Nanobody substitutions against an antibiotic biosynthesis monooxygenase

The target was an antibiotic biosynthesis monooxygenase from Burkholderiales: MIIEVTTLHIHPGQNQAFEAAITQAAQSFIAPFPGCLGYSIRRCIEERSQYVIEIRWKTLEDHMEGFRKSKVFTAWRAAISEHFAQAPGTFHYECLEQYSA

The starting nanobody, numbered sequentially along its chain like the target, was: EVQLVESGGGLVQAGGSLRLSCAASGFTSSDYITYWYRQAPGKEREWVAAIRSSGSTTYADSVKGRFTISRDNSKNTVYLQMNSLKPEDTAVYYCNVYIFGDGGSEEMYWGQGTQVTVSS

Structure prediction before any mutation:
């Protein structure tokens, strides 16, 4: 299992429209895609224009060779990218430890 | 180096037309989206139209039916045909390209802008 962490920066004043768009787009394009194990969308408290989407992928290849190269990825980005003030930053992580209280 | 050069702006009477051009160079990806944005003085930047590398287009509600985005792949140029222009269309118009790199990188580039002024 690999975690994609994508940081998003939006134009000032577009928060509500962006939040509606990304919520709908993730349900339509991310949730059903092969290899997706789940996702979460977070709004930064300190920087109101900054968001993170975390997507759990079964393998790195499911993201980078499967989803990222598909027409679904293009549709996913196009649904939300009108709000982007700059290009998203994306990194992948292996889980070293997970604790739940 | 990616470069975007807008042209075609100017002064036009209300009800008139202009065609803006965005000539792109310096990238080789086949997977990208080209946008037109505009910004009037004292206002936030506003999305206007988009065209995907596939040719698929979308428009802001304020310009639907009046503006048409198109692309000439042989010239690597995107156009914005603006018809039935109104004074509220007055702004600096920017093109922007969003490029999806083969290694998973994502990059956005902005042009310097072209002024459109619509007089009544």

Every structure and effect described here came from computation, and none was confirmed by experiment.

1. With I33A+R52G+G101S, predicted affinity rose sharply, and this mutant became the baseline. The binder shifted on the target. In CDR1, A33 settled against target S81, which the isoleucine had only grazed. G52 in CDR2 and S101 in CDR3 made only light contact, and position 101 lost its backbone hydrogen bond to target R68. Binder Y35 traded its hydrogen bond to target S81 for one to that residue's backbone and gained contact with H11 and E82, while framework Y37 and W47 let go of target E82. Trimming two bulky side chains may have allowed a better seating, though no single substitution could be credited.

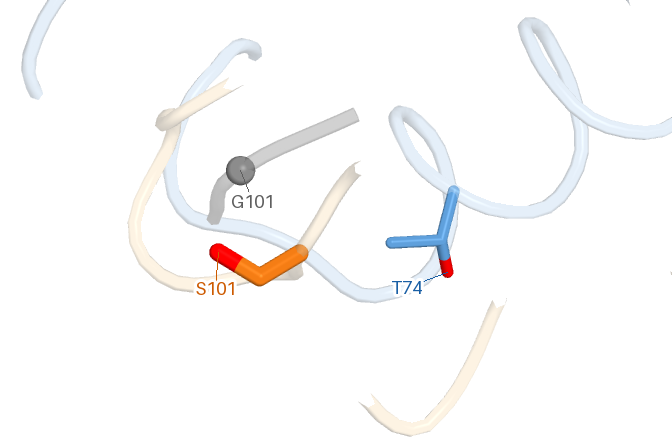
G101S is shown near target T74, with the old binder laid onto the new pose, the old residue gray, the new one orange and the target's residues blue. Dashes in these pictures mark polar contacts in a single prediction; the description keeps to bonds found in a majority of the models.

2. Y35W+S54A+F100Y was strongly disfavored by the calculation, which found no reliable placement for the binder. In the baseline, Y35 of CDR1 had rested against target H11, E82 and F84, and F100 of CDR3 against helical T74, R77 and A78. Binder S54 had no lasting contact. Enlarging two engaged rings at once may have disturbed the fit.

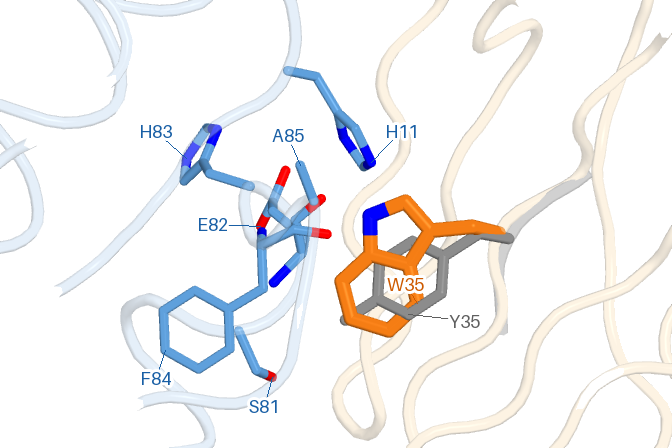
Y35W is shown with the mutant laid onto the baseline pose, among target H11, S81, E82 and F84.

3. Predicted affinity fell with Y98L+S105R+E106D, all in CDR3. Binder Y98 had hydrogen-bonded to target R77 and lain across R77, S81, F84, A87 and P88. Leucine, shorter and lacking a hydroxyl, kept only the last three. D106 retained the salt bridge to target R68 but lost the one to R77, and R105 merely brushed R68 and T90. Elsewhere, binder T58 gained a hydrogen bond to target Q14, Y35 left E82, and F100 moved from T74 and A78 to S81. The weakened hold on target R77 was a plausible cause.

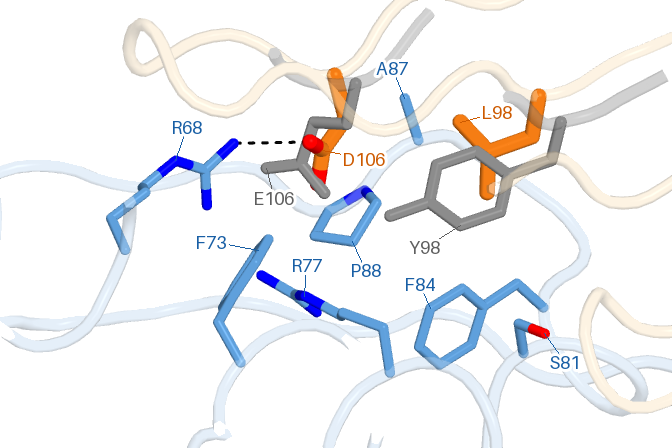
Y98L and E106D are shown with target residues including R68, R77, F84 and P88.

4. G103W+G104W+E106D was expected to hurt badly, and the complex could not be modelled with confidence. Binder G103 had only skimmed target R68 and K69, but G104 had formed backbone hydrogen bonds with R68, and E106 had paired with both R68 and R77. Glycine permits tight turns and close backbone approach, which two tryptophans might well have prevented.

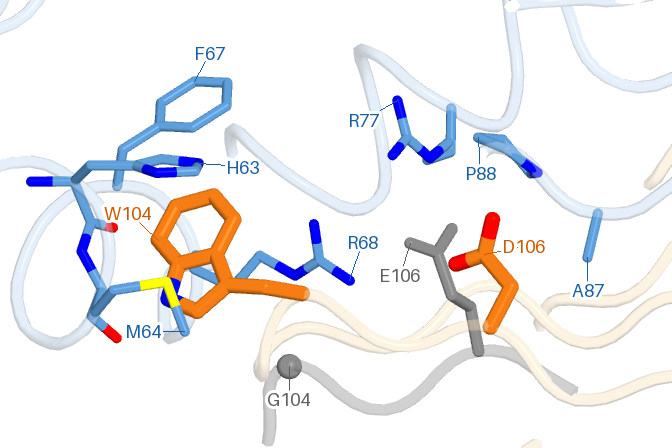
G104W and E106D are shown with the mutant laid onto the baseline pose, near target F67, R68, R77 and P88.

5. The calculation strongly disfavored T58R+Y98L and gave no dependable pose. Binder T58, in CDR2, had sat against target Q14 and E82, while Y98 had supplied a broad ring contact and a hydrogen bond to target R77. Losing that tyrosine again was a plausible cause, but this mutant could not separate the two substitutions.

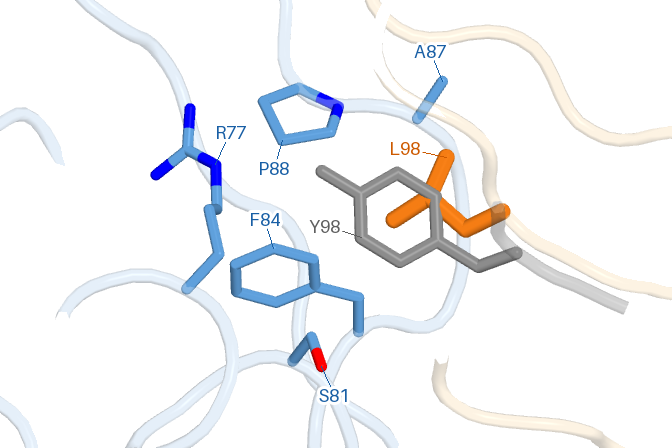
Y98L is shown beside target R77, S81, F84, A87 and P88.

6. T57N+Y59R, both in CDR2, was expected to hurt. Before and after, binder position 57 just brushed target E82, and position 59 just brushed target Q14. The contacts did not explain the loss.

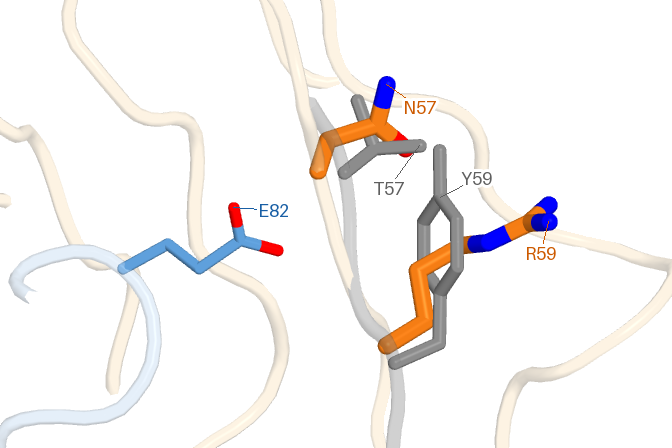
T57N and Y59R are shown with target E82.

7. For Y98L+S101G+D102P, predicted affinity fell steeply. The binder adopted a different pose, in which L98 kept only a faint contact with target R77. Binder S101 and D102 had lightly touched the target between R68 and T74, whereas G101 and P102 found no stable partner. Removing the tyrosine while changing the flexibility of CDR3 probably cost the loop its seat.

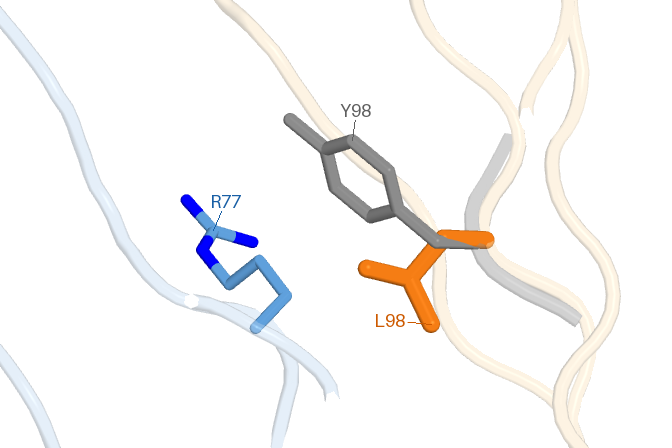
Y98L is shown near target R77, with the old binder laid onto the new pose.

8. Y98L+E107Y was heavily disfavored by the calculation, and the binder's position became uncertain. Binder E107, in CDR3, had made no persistent contact, so the known interactions at stake were those of Y98, with target R77 and the patch around F84. That made the leucine the likelier cause.

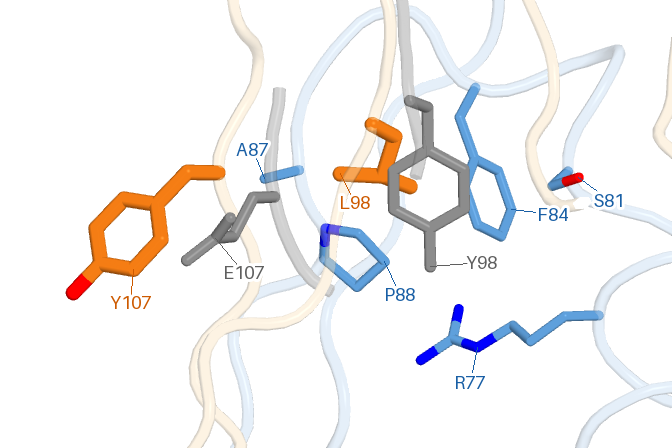
Y98L and E107Y are shown with target R77, S81, F84, A87 and P88.

9. A large fall in predicted affinity followed T58V+Y98L, again without a trustworthy pose. Valine kept the shape of binder T58 but removed a hydroxyl beside the polar target residues Q14 and E82. This was also another losing mutant with leucine at binder position 98, which strengthened the case for tyrosine there.

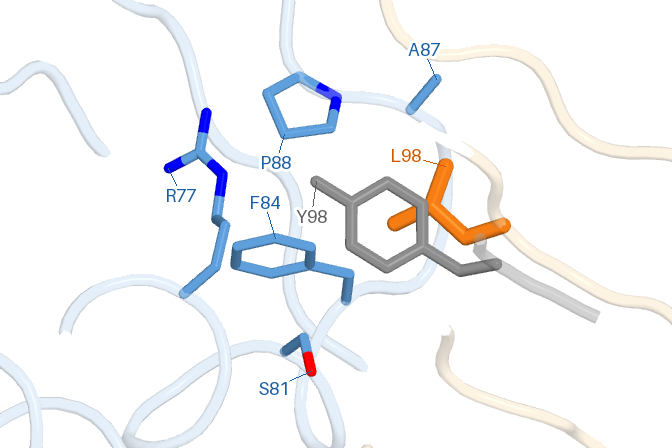
Y98L is shown with target R77 and neighboring S81, F84, A87 and P88.

10. T58L+Y59L was expected to hurt severely, and no convincing complex emerged. Binder T58 had contacted target Q14 and E82, and Y59 had grazed Q14. Leucine side chains could offer no hydrogen bond to an amide or a carboxylate, so they may have been a poor match for this polar edge.

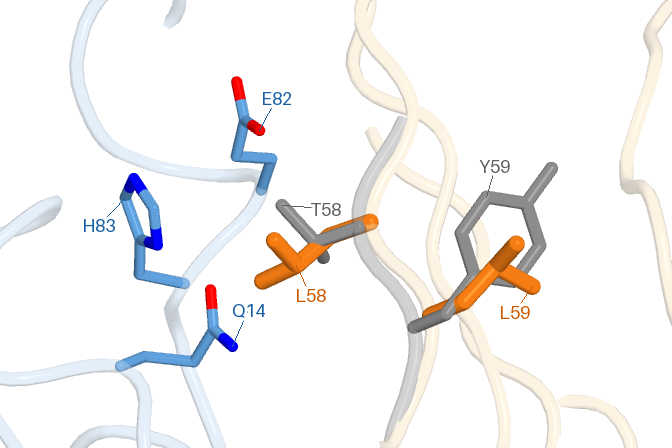
T58L and Y59L are shown with the mutant laid onto the baseline pose, near target Q14, E82 and H83.

11. T58R+E107G was strongly favored by the calculation and became the new baseline. Binder R58 kept the threonine's contacts with target Q14 and E82, reached H83 as well, and formed a salt bridge with E82. Position 107 had no lasting contact as either glutamate or glycine. A long, positive side chain beside an acidic residue was the natural explanation, although the glycine could have helped by loosening CDR3. The same arginine had appeared in mutant 5, which suggested that the trouble there had come from Y98L.

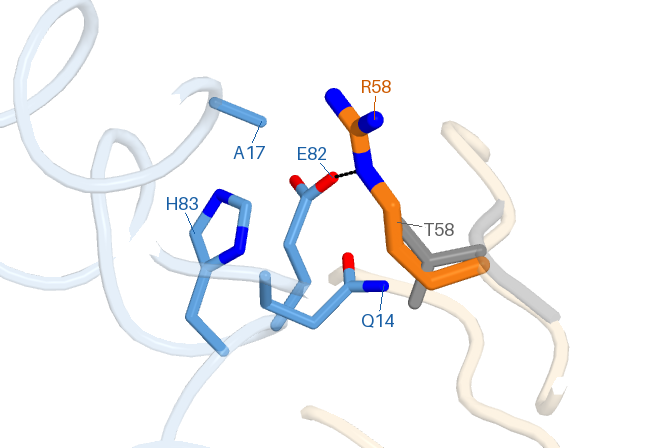
T58R is shown with target Q14, A17, E82 and H83.

12. Predicted affinity fell far below the new baseline with Y98W+D102F+G104E, and the binder could not be placed reliably. All three CDR3 positions had been engaged: Y98 hydrogen-bonded to target R77, D102 by now formed a salt bridge with target K71, and G104 bound target R68 through its backbone. The substitutions removed a hydroxyl, a negative charge and a flexible glycine, and any of these losses could have mattered.

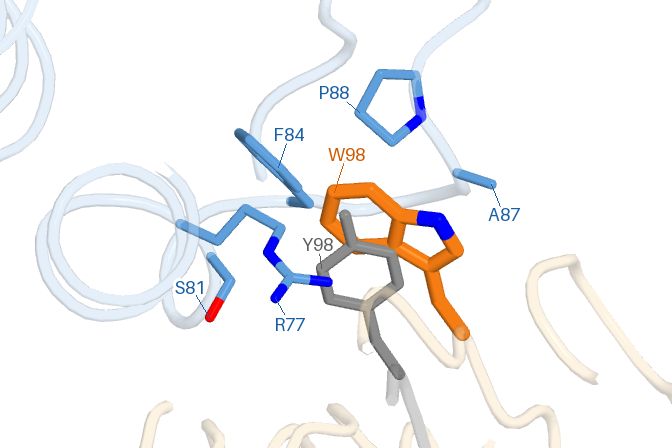
Y98W is shown beside target R77, S81, F84, A87 and P88.

13. Y35V+F100D was expected to hurt greatly. Binder V35 still touched target H11 but lost the tyrosine's contacts with E82 and F84 and its hydrogen bond to the S81 backbone. D100 hydrogen-bonded to target T74, replacing a ring that had covered T74, R77 and A78. Binder A33 also left target S81, W47 lost a hydrogen bond to H11, and G104 lost its bond to the R68 backbone. One new polar contact apparently could not replace two aromatic surfaces.

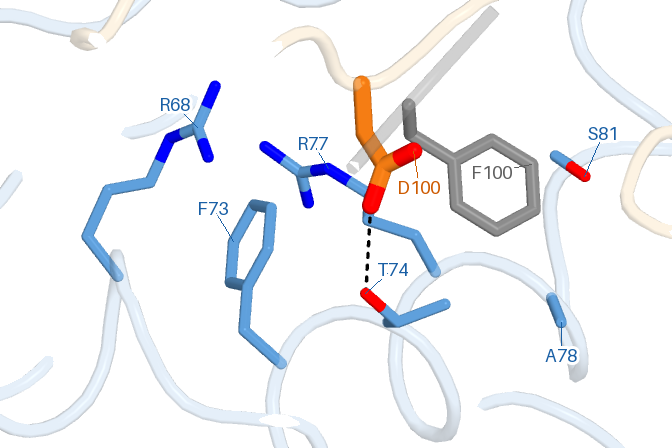
F100D is shown with target residues including T74, R77 and A78.

14. The calculation strongly disfavored Y35W+R58L+D102N. Binder W35 was well connected, keeping contact with target H11, E82 and F84 and hydrogen-bonding to H11 and the backbones of E82 and F84, in place of the bond to S81. However, L58 only rested against target E82, and N102 moved from target K71 to S70, so both salt bridges vanished. Binder W47 also lost its hydrogen bond to target H11, and G104 its bond to the R68 backbone. The missing charge pairs may have outweighed anything the tryptophan offered.

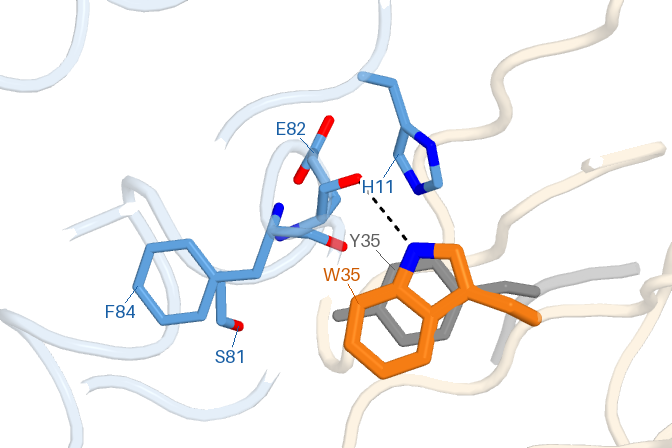
Y35W is shown among target H11, S81, E82 and F84.

15. With S53M+E106Y, predicted affinity fell sharply and no credible pose remained. Binder S53, in CDR2, had only grazed target A78, whereas E106 had paired with both R68 and R77. A neutral, bulky tyrosine could not balance those two arginines, which seemed the likelier cause, though the methionine was not cleared.

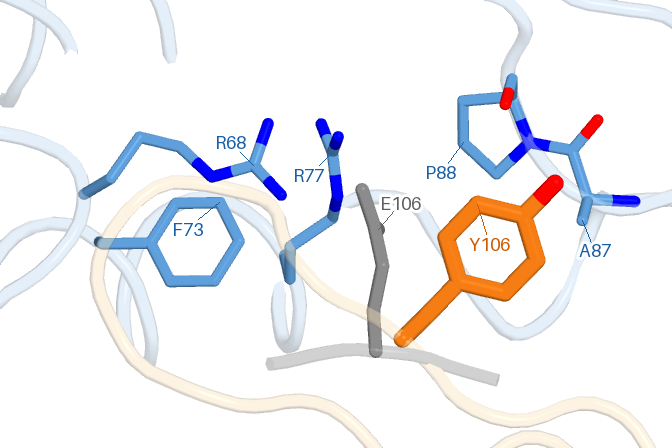
E106Y is shown with the mutant laid onto the baseline pose, near target R68, R77 and P88.

16. Y98V+D102Y was strongly disfavored by the calculation. The binder moved to a different pose, with V98 scarcely reaching target R77. Y102 lay against target L60 and M64, where the aspartate had paired with K71. These new hydrophobic contacts apparently did not compensate for losing the original tyrosine and the salt bridge.

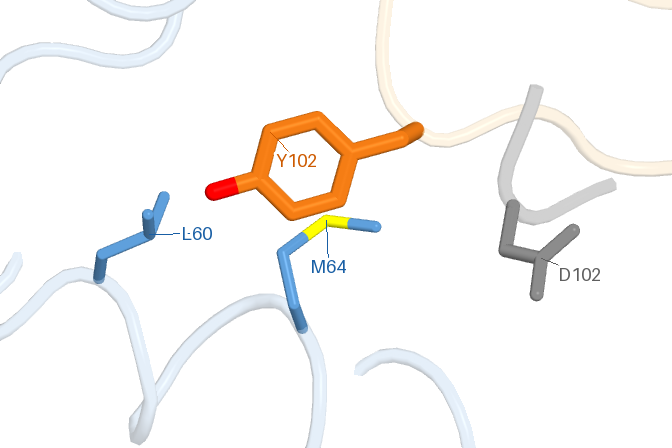
D102Y is shown near target L60 and M64, with the old binder laid onto the new pose.

17. R58N+Y59T was expected to hurt considerably. Binder N58 still touched target Q14 and hydrogen-bonded to E82, but it lost the salt bridge and the contact with H83. T59 gave up the tyrosine's faint contact with target Q14. The result suggested that polarity alone at position 58 was no substitute for arginine's charge and reach.

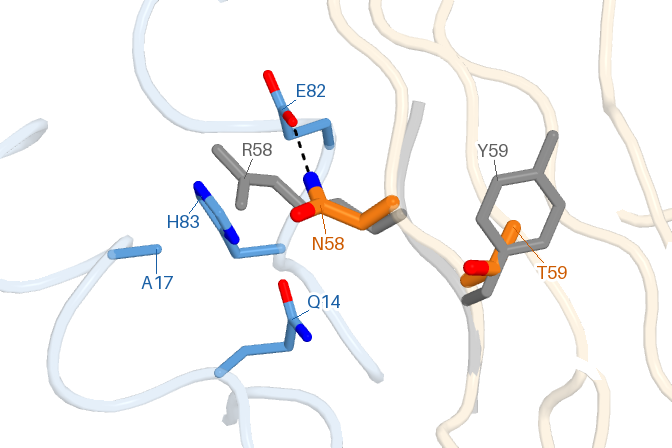
R58N and Y59T are shown with target Q14, A17, E82 and H83.

18. Predicted affinity fell with R58H+D102P+E106D. Binder H58 kept contact with target Q14, E82 and H83 and hydrogen-bonded to the first two, but formed no salt bridge. P102 exchanged the pairing with target K71 for contact with K69 and S70. D106 held both target arginines this time, so aspartate could reach them. Binder S101 and G103 gained backbone hydrogen bonds to target R68 as G104 lost one, and Y98 gained A87, while A33 left S81 and Y35 left F84. The two missing salt bridges were a plausible reason for the decline.

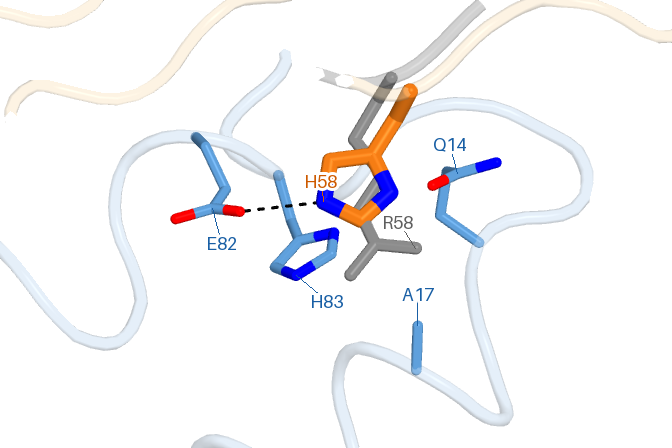
R58H is shown with target Q14, A17, E82 and H83.

19. Y98W+F100I was expected to hurt badly, and the model settled on no reliable pose. Binder Y98 and F100 had both rested on target R77, together covering a stretch from T74 to P88. Tryptophan brought extra bulk without the hydroxyl, and isoleucine replaced a flat ring with a branched chain. Either could have spoiled the fit against the helix.

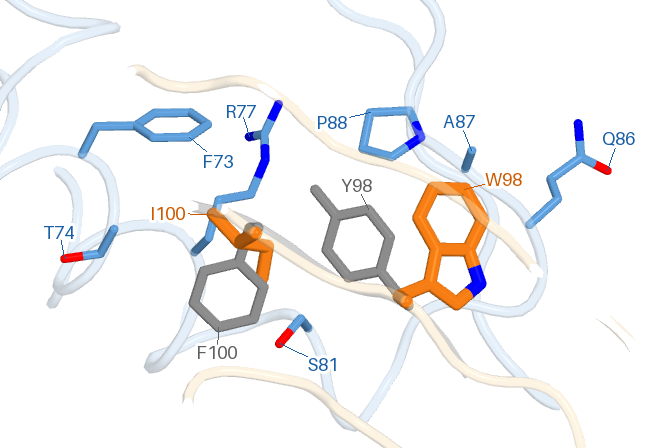
Y98W and F100I are shown with the mutant laid onto the baseline pose, near target T74, R77, S81 and P88.

The best design overall was mutant 11, carrying I33A+R52G+T58R+G101S+E107G. Its predicted affinity was far above that of the start, and its interface was modelled with confidence. Its sequence was: EVQLVESGGGLVQAGGSLRLSCAASGFTSSDYATYWYRQAPGKEREWVAAIGSSGSTRYADSVKGRFTISRDNSKNTVYLQMNSLKPEDTAVYYCNVYIFSDGGSEGMYWGQGTQVTVSS

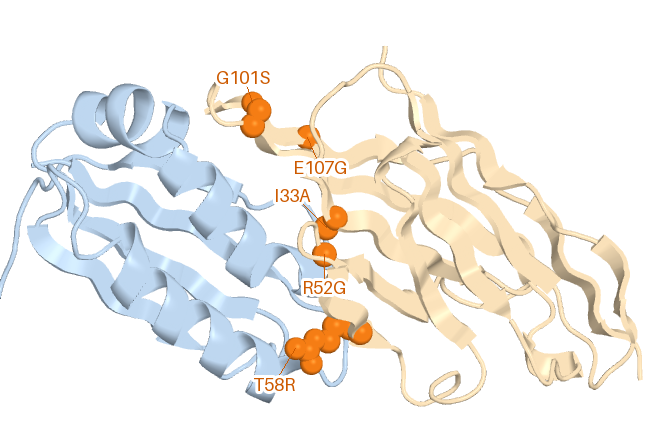
The whole final complex is shown with the target pale blue, the binder pale orange and the side chains that differ from the start as orange spheres.

For this target, the predictions favored an aromatic center flanked by complementary charges. At the center, binder Y98 hydrogen-bonded to target R77 and covered S81, F84 and P88, F100 lay along T74, R77 and A78, and Y35 spanned H11, E82 and F84. At one edge, the calculation preferred binder R58 against target E82. At the other, it preferred acidic D102 and E106 against target K71, R68 and R77, with G104 bringing its backbone up to R68. The best design also had small residues at binder positions 33 and 52. Further support came from binder Y37 and W47 at target H11, S56 at E82, and M108 at Q86 and A87.

The predictions argued against replacing binder Y98, since every mutant with leucine, valine or tryptophan there lost ground. They also disfavored mutants that changed the rings at 35 or 100, removed the charges at 58, 102 or 106, or added bulk at 104. Because substitutions always came in groups, these preferences remained inferences, best supported where the same pattern recurred.